A phenylalanine on a helix of the target, an HPr family phosphocarrier protein from Eubacteriales, stands out at this binding site, where it forms a hydrophobic patch with nearby aliphatic side chains and a methionine. All structures and binding changes described here come from a computational model, and none has been observed experimentally.

Target sequence: MMKEIKVSSFKQVKDIVSAAASCECELNVQDLKGVIADAKSILGLMNLDYKHPVKLMGENAEEVEQVYNAVVQ

Starting design, a 94-residue minibinder: SDPSAELVRLSKRFISFLEEALREAGAGTADEVFRRAERMIRRTPGELGEDLAFFVRQAERAFREQQRRRGRENPSAAHLAEFVRDARRRADRQ

Co-folded model of the target and the binder:
């Protein structure tokens, strides 16, 4: 399962980490350059390139949608 | 403005904050450094203070997870300094 997110603020980074922290499955975010960070890791996420949309990815579609919805609201 | 550049600047600012807490705490436990960081945050008003608090809490969780996997229950300030140095290197490469 994959969803693209345009991240424009630190608030959205916080929303990703907070929502991912309540999920059980592995969740990852990948930037356009191919760098992958654990969605549950603020340090990993802060090192991604957000100039272009990033890919939120996970095996559990429900948890991916949950994180996606937390960011885009 | 460029939101990507702003996030990079914030990342470096947050890492610098942890570096300052390490310098102020000196030798000791990582817990003492985090407690000092929390006191420093109380003097930082507004949204920046809230964002720093969030960042520090999440960095502490990541650090403790890493140290637990390495078998360390009470890591030192030196272990935290290593963790922060690695974060600085990664931020500077971005």
């Amino acid at each position: 399962m994959m969803k693209e997110i345009k991240v424009s603020s630190f608030k959205q980074v916080k929303d990703i980490v907070s929502a991912a922290a309540s999920c059980e499955c592995e969740l990852n975010v990948q930037d356009l350059k191919g760098v992958i960070a654990d969605a549950k890791s603020i340090l990993g996420l802060m090192n991604l390139d957000y100039k272009h949309p990033v890919k939120l990815m996970g095996e559990n579609a429900e948890e991916v949608e949950q994180v996606y919805n937390a960011v885009v609201q | 403005s460029d939101p990507s550049a702003e996030l990079v600047r914030l990342s470096k600012r947050f890492i610098s904050f942890l570096e300052e807490a390490l310098r102020e705490a000196g030798a000791g436990t990582a817990d003492e450094v985090f407690r000092r960081a929390e006191r420093m945050i109380r003097r930082t008003p507004g949204e920046l203070g809230e964002d720093l608090a969030f960042f520090v809490r999440q960095a502490e969780r990541a650090f403790r997870e890493q140290q637990r996997r390495r078998g360390r229950e009470n890591p030192s300030a030196a272990h935290l300094a290593e963790f922060v140095r690695d974060a600085r290197r990664r931020a500077d490469r971005q």

That phenylalanine is target Phe10. At the start it meets Leu7, Leu10 and Phe14 of binder helix 1, along with Asp51 of helix 3, which also forms a salt bridge with target Lys14. Further along helix 3, Phe54, Phe55 and Gln58 together cover target Lys14, Val17, Ile42 and Leu43, while helix 4 and the binder's tail reach target Leu43 and Asn47. Each design makes one edit to the best design so far and is compared with it.

Arg90Val, in binder helix 4, is predicted to be neutral. Both the arginine and the valine rest against target Asn47, which suggests that this contact needs neither a long side chain nor a positive charge. The starting design is kept.

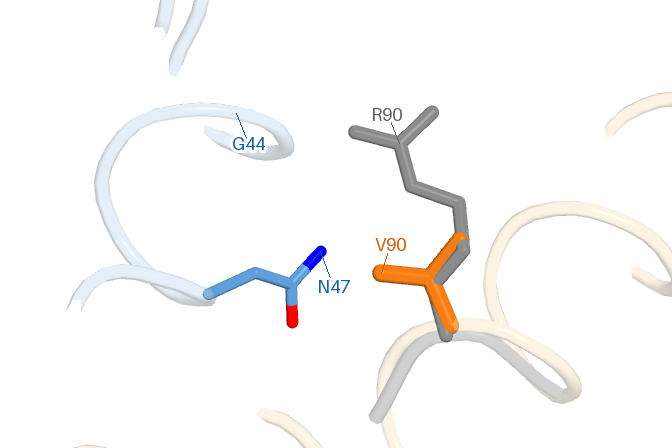
Arg90Val, with the old side chain in gray, the new one in orange, and target Gly44 and Asn47 in blue. The close-ups each come from a single predicted structure, whose polar contacts are dashed; the text goes by what most predictions agree on, which may be fewer bonds.

With Ser4Ala, early in helix 1, the binder outperforms the starting design in silico. The serine touches only target Lys51, whereas the alanine also lies against Tyr50. A small nonpolar side chain may sit more comfortably by this aromatic residue, and alanine also favors a helix more than serine does. Ala4 is carried forward.

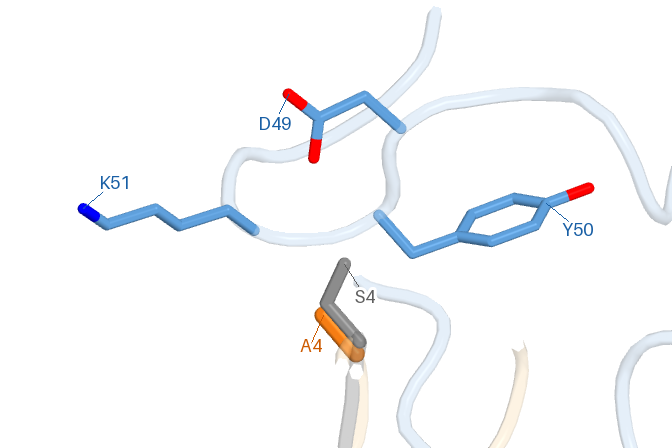
Ser4Ala beside target Asp49, Tyr50 and Lys51.

Ser11Asn, in the middle of helix 1, is predicted to be beneficial. The serine simply leans on target Met46. The asparagine keeps that contact and adds hydrogen bonds to the Met46 backbone and to target Asn47, probably because its longer amide reaches polar groups that a short hydroxyl cannot. Elsewhere, binder Arg61 gains a hydrogen bond to the backbone of target Lys40. The best design so far now carries Ser4Ala/Ser11Asn.

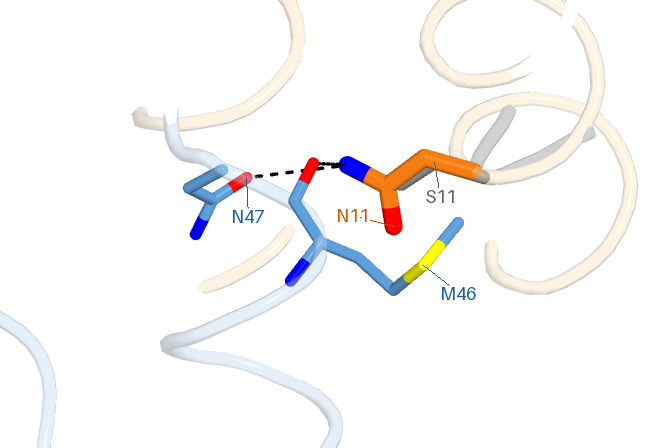
Ser11Asn with target Met46 and Asn47.

The Ala59Glu design, edited in helix 3, underperforms in silico. Alanine only grazes target Ile42, while glutamate presses against target Leu43, likely leaving a charge on a hydrophobic surface without a polar partner. The backbone of binder Ala91 gains a hydrogen bond to target Asn47, but binder Arg61 loses its bond to target Lys40. Ala59 stays.

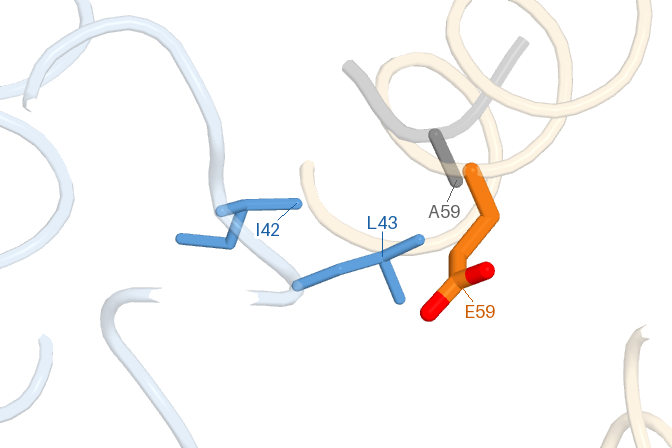
Ala59Glu next to target Ile42 and Leu43.

Phe54Glu, also in helix 3, is predicted to be deleterious. The phenylalanine ring spans target Lys14 and Val17, but glutamate keeps only the lysine contact and forms no salt bridge there. Losing the nonpolar cover on Val17 is a plausible cause. Binder Ala62 and Ala91 pick up contacts with target Ser41 and Asn47, respectively, and binder Arg61 loses its hydrogen bond. The edit is dropped.

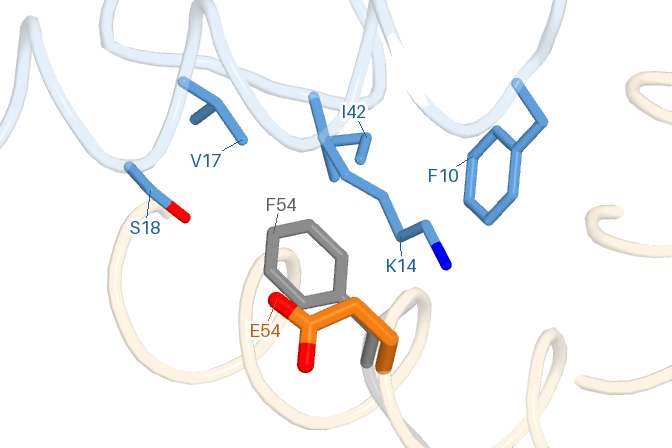
Phe54Glu among target Phe10, Lys14, Val17, Ser18 and Ile42.

Phe54Asn underperforms the best design so far in silico. Asparagine likewise holds on to target Lys14 and lets go of Val17, this time with no contact changes elsewhere. Since it is uncharged, the missing hydrophobic ring seems a better explanation for both results than charge. Phe54 is retained.

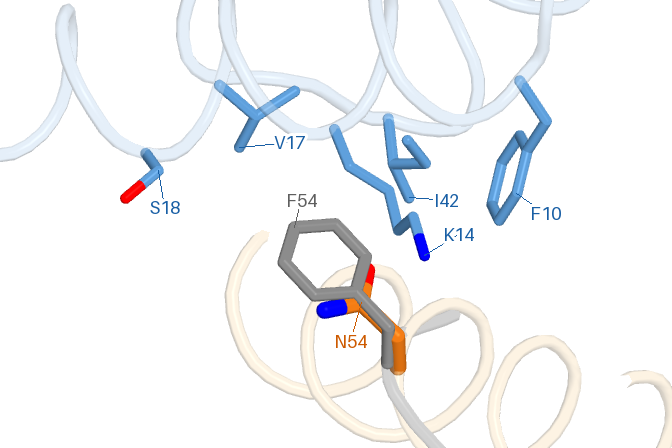
Phe54Asn, drawn with target Phe10, Lys14, Val17, Ser18 and Ile42.

Back in helix 1, Asn11Ile is predicted to be strongly deleterious. Isoleucine still touches target Met46, but its hydrocarbon side chain cannot replace the hydrogen bonds to that residue's backbone and to target Asn47. Binder Arg61 and Gln94 also lose contacts, and new packing of binder Leu7 on target Val13 and binder Phe55 on target Met46 apparently does not compensate. Asn11 stays.

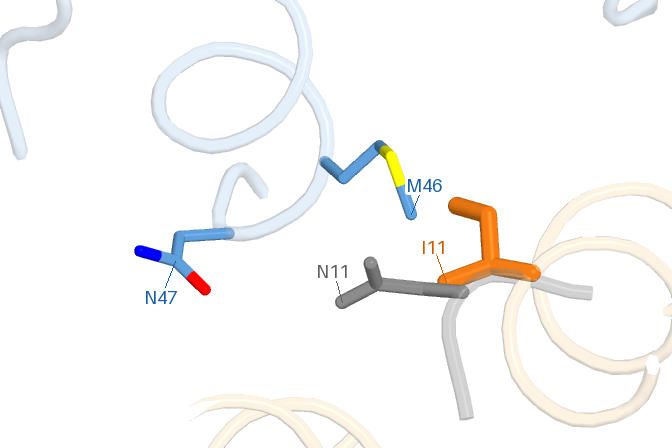
Asn11Ile facing target Met46 and Asn47.

The Asn11Met design underperforms by a wide margin in silico. Methionine keeps the contact with target Met46 but gives up the hydrogen bonds, and the binder shifts on the target. Binder Ala4 leaves target Tyr50 and Lys51, and binder Phe55 replaces Phe14 against target Phe10. With both a flexible and a branched hydrophobic residue faring poorly, the lost polar bonds look like the shared cause. Asn11 is again kept.

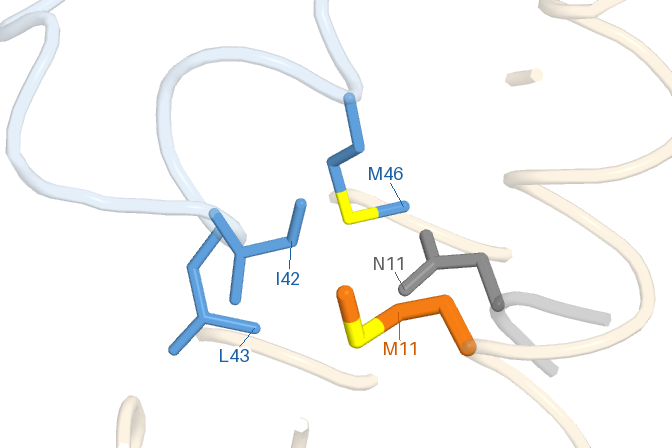
Asn11Met near target Ile42, Leu43 and Met46, with the old binder laid onto the new pose.

Leu10Met, in helix 1, is predicted to be neutral. Methionine lies against target Phe10 just as leucine does, so either nonpolar side chain appears able to cover this part of the ring. The binder keeps Leu10.

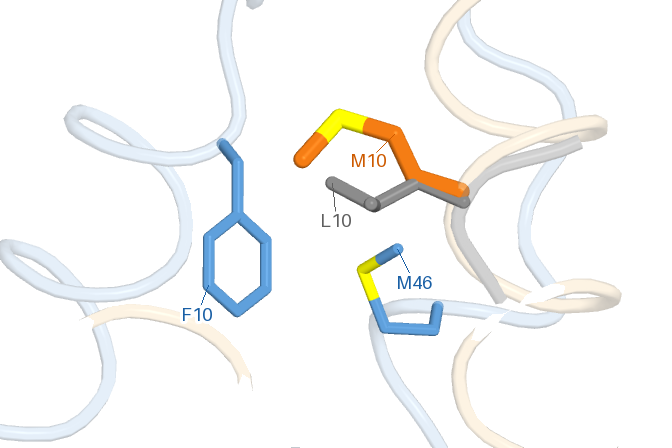
Leu10Met alongside target Phe10 and Met46.

In helix 4, Arg90Thr performs on a par with the best design so far in silico. Here the arginine only brushes target Asn47, and threonine makes firmer contact with no evident gain. Together with the valine result, this points to a tolerant position. Arg90 remains.

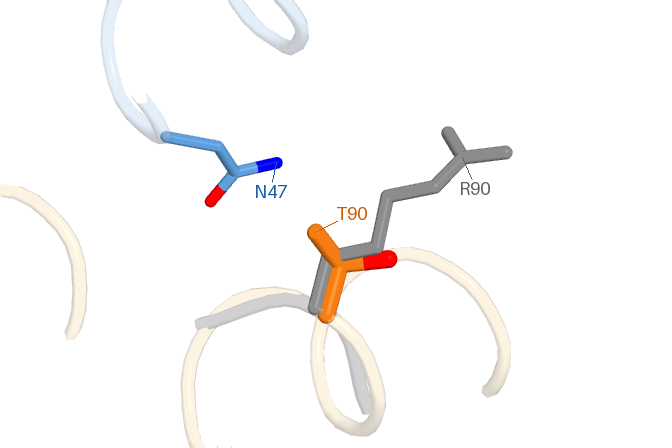
Arg90Thr and target Asn47.

For Leu10Ile, the predicted effect is neutral. Isoleucine preserves the contact with target Phe10 and adds one with target Met46, while binder Phe14 loses its own contact with that methionine, so the changes may cancel. The hydrogen bond from binder Arg61 also disappears, which suggests that its loss alone does not explain the poorer designs above. The edit is not kept.

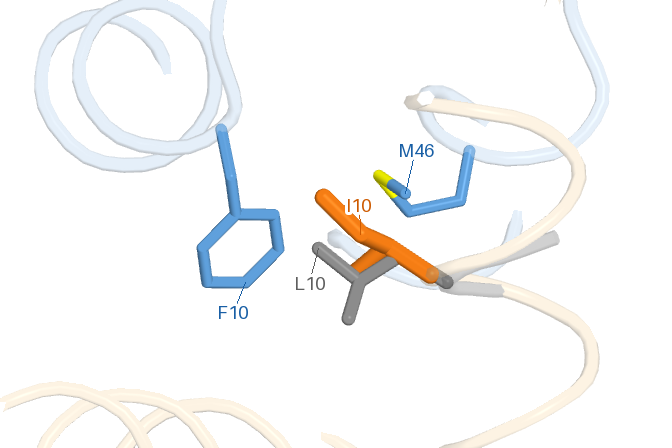
Leu10Ile with target Phe10 and Met46.

Phe54Thr, in helix 3, underperforms in silico. Threonine touches target Lys14 but not Val17. Binder Ala59 gains contact with target Leu43, and binder Arg61 loses its hydrogen bond. Glutamate, asparagine and threonine all give up Val17, supporting the inference that this position needs a large hydrophobic side chain. Phe54 stays.

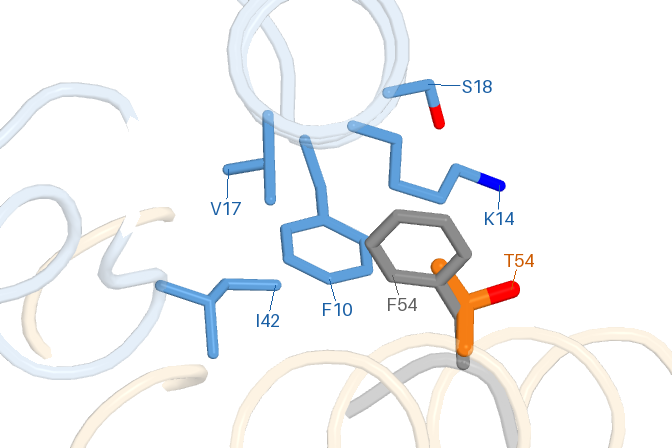
Phe54Thr amid target Phe10, Lys14, Val17, Ser18 and Ile42.

Ala62Glu, further along helix 3, is predicted to be beneficial. Alanine has no consistent contact with the target. Glutamate reaches across to lie against target Ser41 and Leu43, hydrogen bonding to Ser41 and to the backbone of Ile42 and Leu43. These residues mark the start of a target helix, where exposed backbone NH groups suit a carboxylate. Such partners probably explain why glutamate is favored here and not at binder position 59. The best design so far becomes Ser4Ala/Ser11Asn/Ala62Glu.

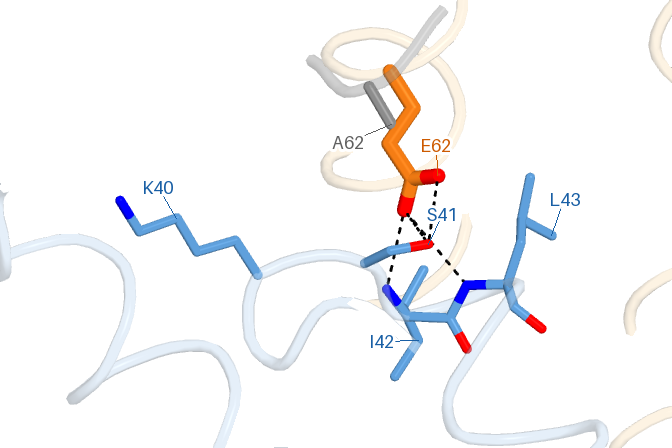
Ala62Glu beside target Lys40, Ser41, Ile42 and Leu43.

Phe83His, in helix 4, comes out neutral in silico. Either ring sits against target Leu43. Binder Arg90 gains contact with target Asn47, while binder Asn11 loses its hydrogen bond to that residue, hinting that its bond to the target Met46 backbone may be the more important one. Phe83 is retained.

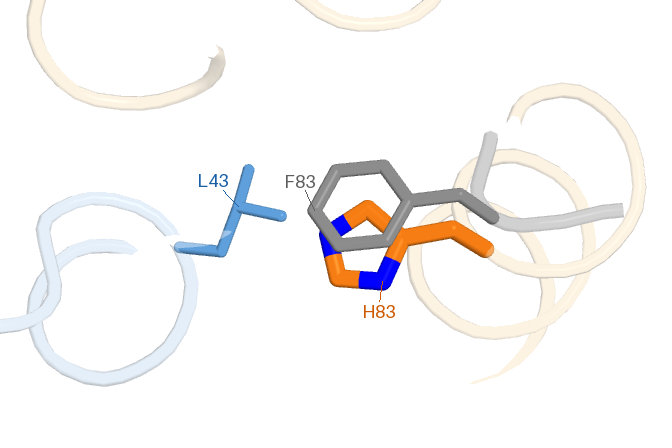
Phe83His next to target Leu43.

The Ala59Val edit in helix 3 is predicted to be neutral. Valine trades alanine's glancing contact with target Ile42 for packing against Leu43, which binder Ala87 now also touches. These gains may be offset as binder Phe14 leaves target Met46 and binder Glu62 loses its bond to the Leu43 backbone. Tolerance of valine fits the idea that glutamate's charge was the difficulty here. Ala59 remains.

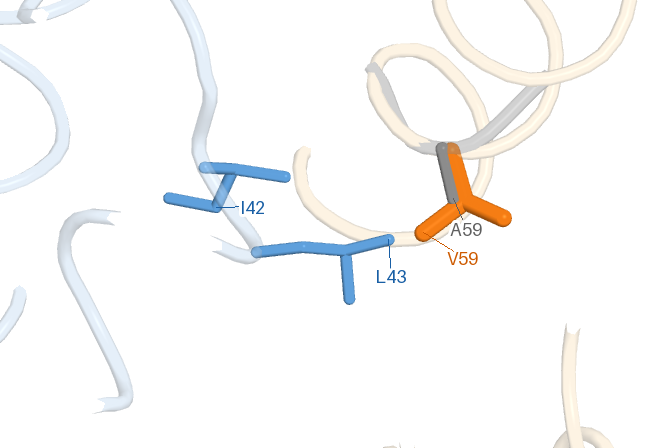
Ala59Val with target Ile42 and Leu43.

Ala91Ile, near the end of helix 4, roughly matches the best design so far in silico. Both side chains only skim target Asn47, so the added bulk seems to find nothing to fill. The edit is set aside.

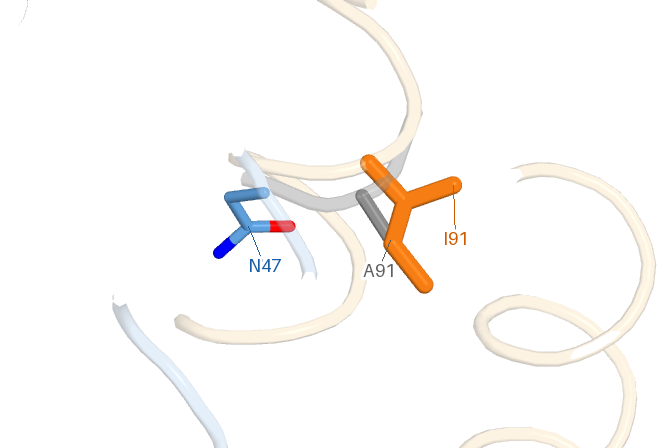
Ala91Ile near target Asn47.

At the start of helix 1, Pro3Asn is predicted to be neutral. Proline rests on target Ser8 and asparagine hardly reaches it, which suggests that this peripheral contact contributes little. Pro3 stays.

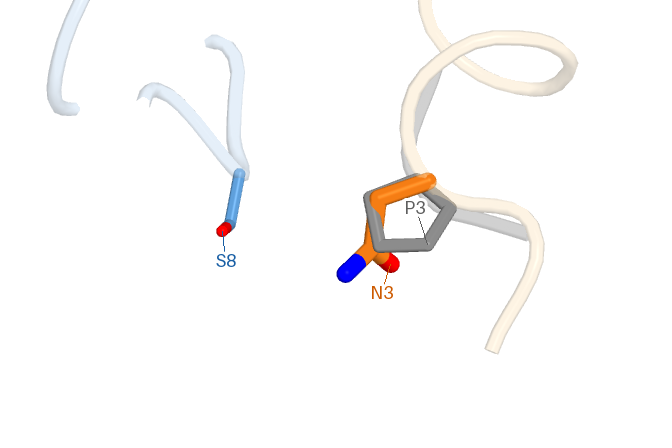
Pro3Asn beside target Ser8.

The best design overall is Ser4Ala/Ser11Asn/Ala62Glu, which far outperforms the starting design in silico and has a confidently predicted interface.

Its sequence: SDPAAELVRLNKRFISFLEEALREAGAGTADEVFRRAERMIRRTPGELGEDLAFFVRQAEREFREQQRRRGRENPSAAHLAEFVRDARRRADRQ

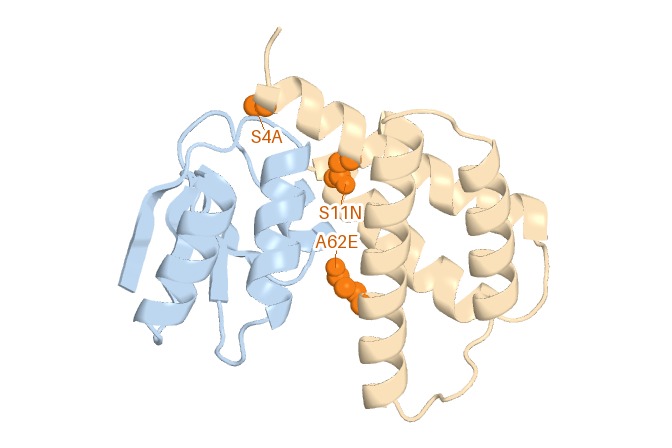
The whole final complex, with the target in pale blue, the binder in pale orange and the Ser4Ala/Ser11Asn/Ala62Glu side chains as orange spheres.

Against this target, the predictions favor a binder that covers the hydrophobic patch and hydrogen bonds to the backbone at its edges. Binder Leu7, Leu10 and Phe14 surround target Phe10, binder Phe55 covers target Ile42 and Leu43, and binder Asp51 pairs with target Lys14, although of these positions only 10 is varied. Binder position 54 favors a large hydrophobic side chain, here phenylalanine, that reaches target Val17. The preferred polar anchors are asparagine at 11, for the target Met46 backbone and Asn47, and glutamate at 62, for target Ser41 and the helix start beyond it. At binder position 4, alanine is favored over serine beside target Tyr50.

The predictions disfavor hydrophobic replacements for binder Asn11 most strongly, followed by smaller polar or acidic residues at 54 and an unpartnered negative charge at 59. They leave room for methionine or isoleucine at 10, valine at 59, histidine at 83, and the substitutions tried at peripheral positions 3, 90 and 91.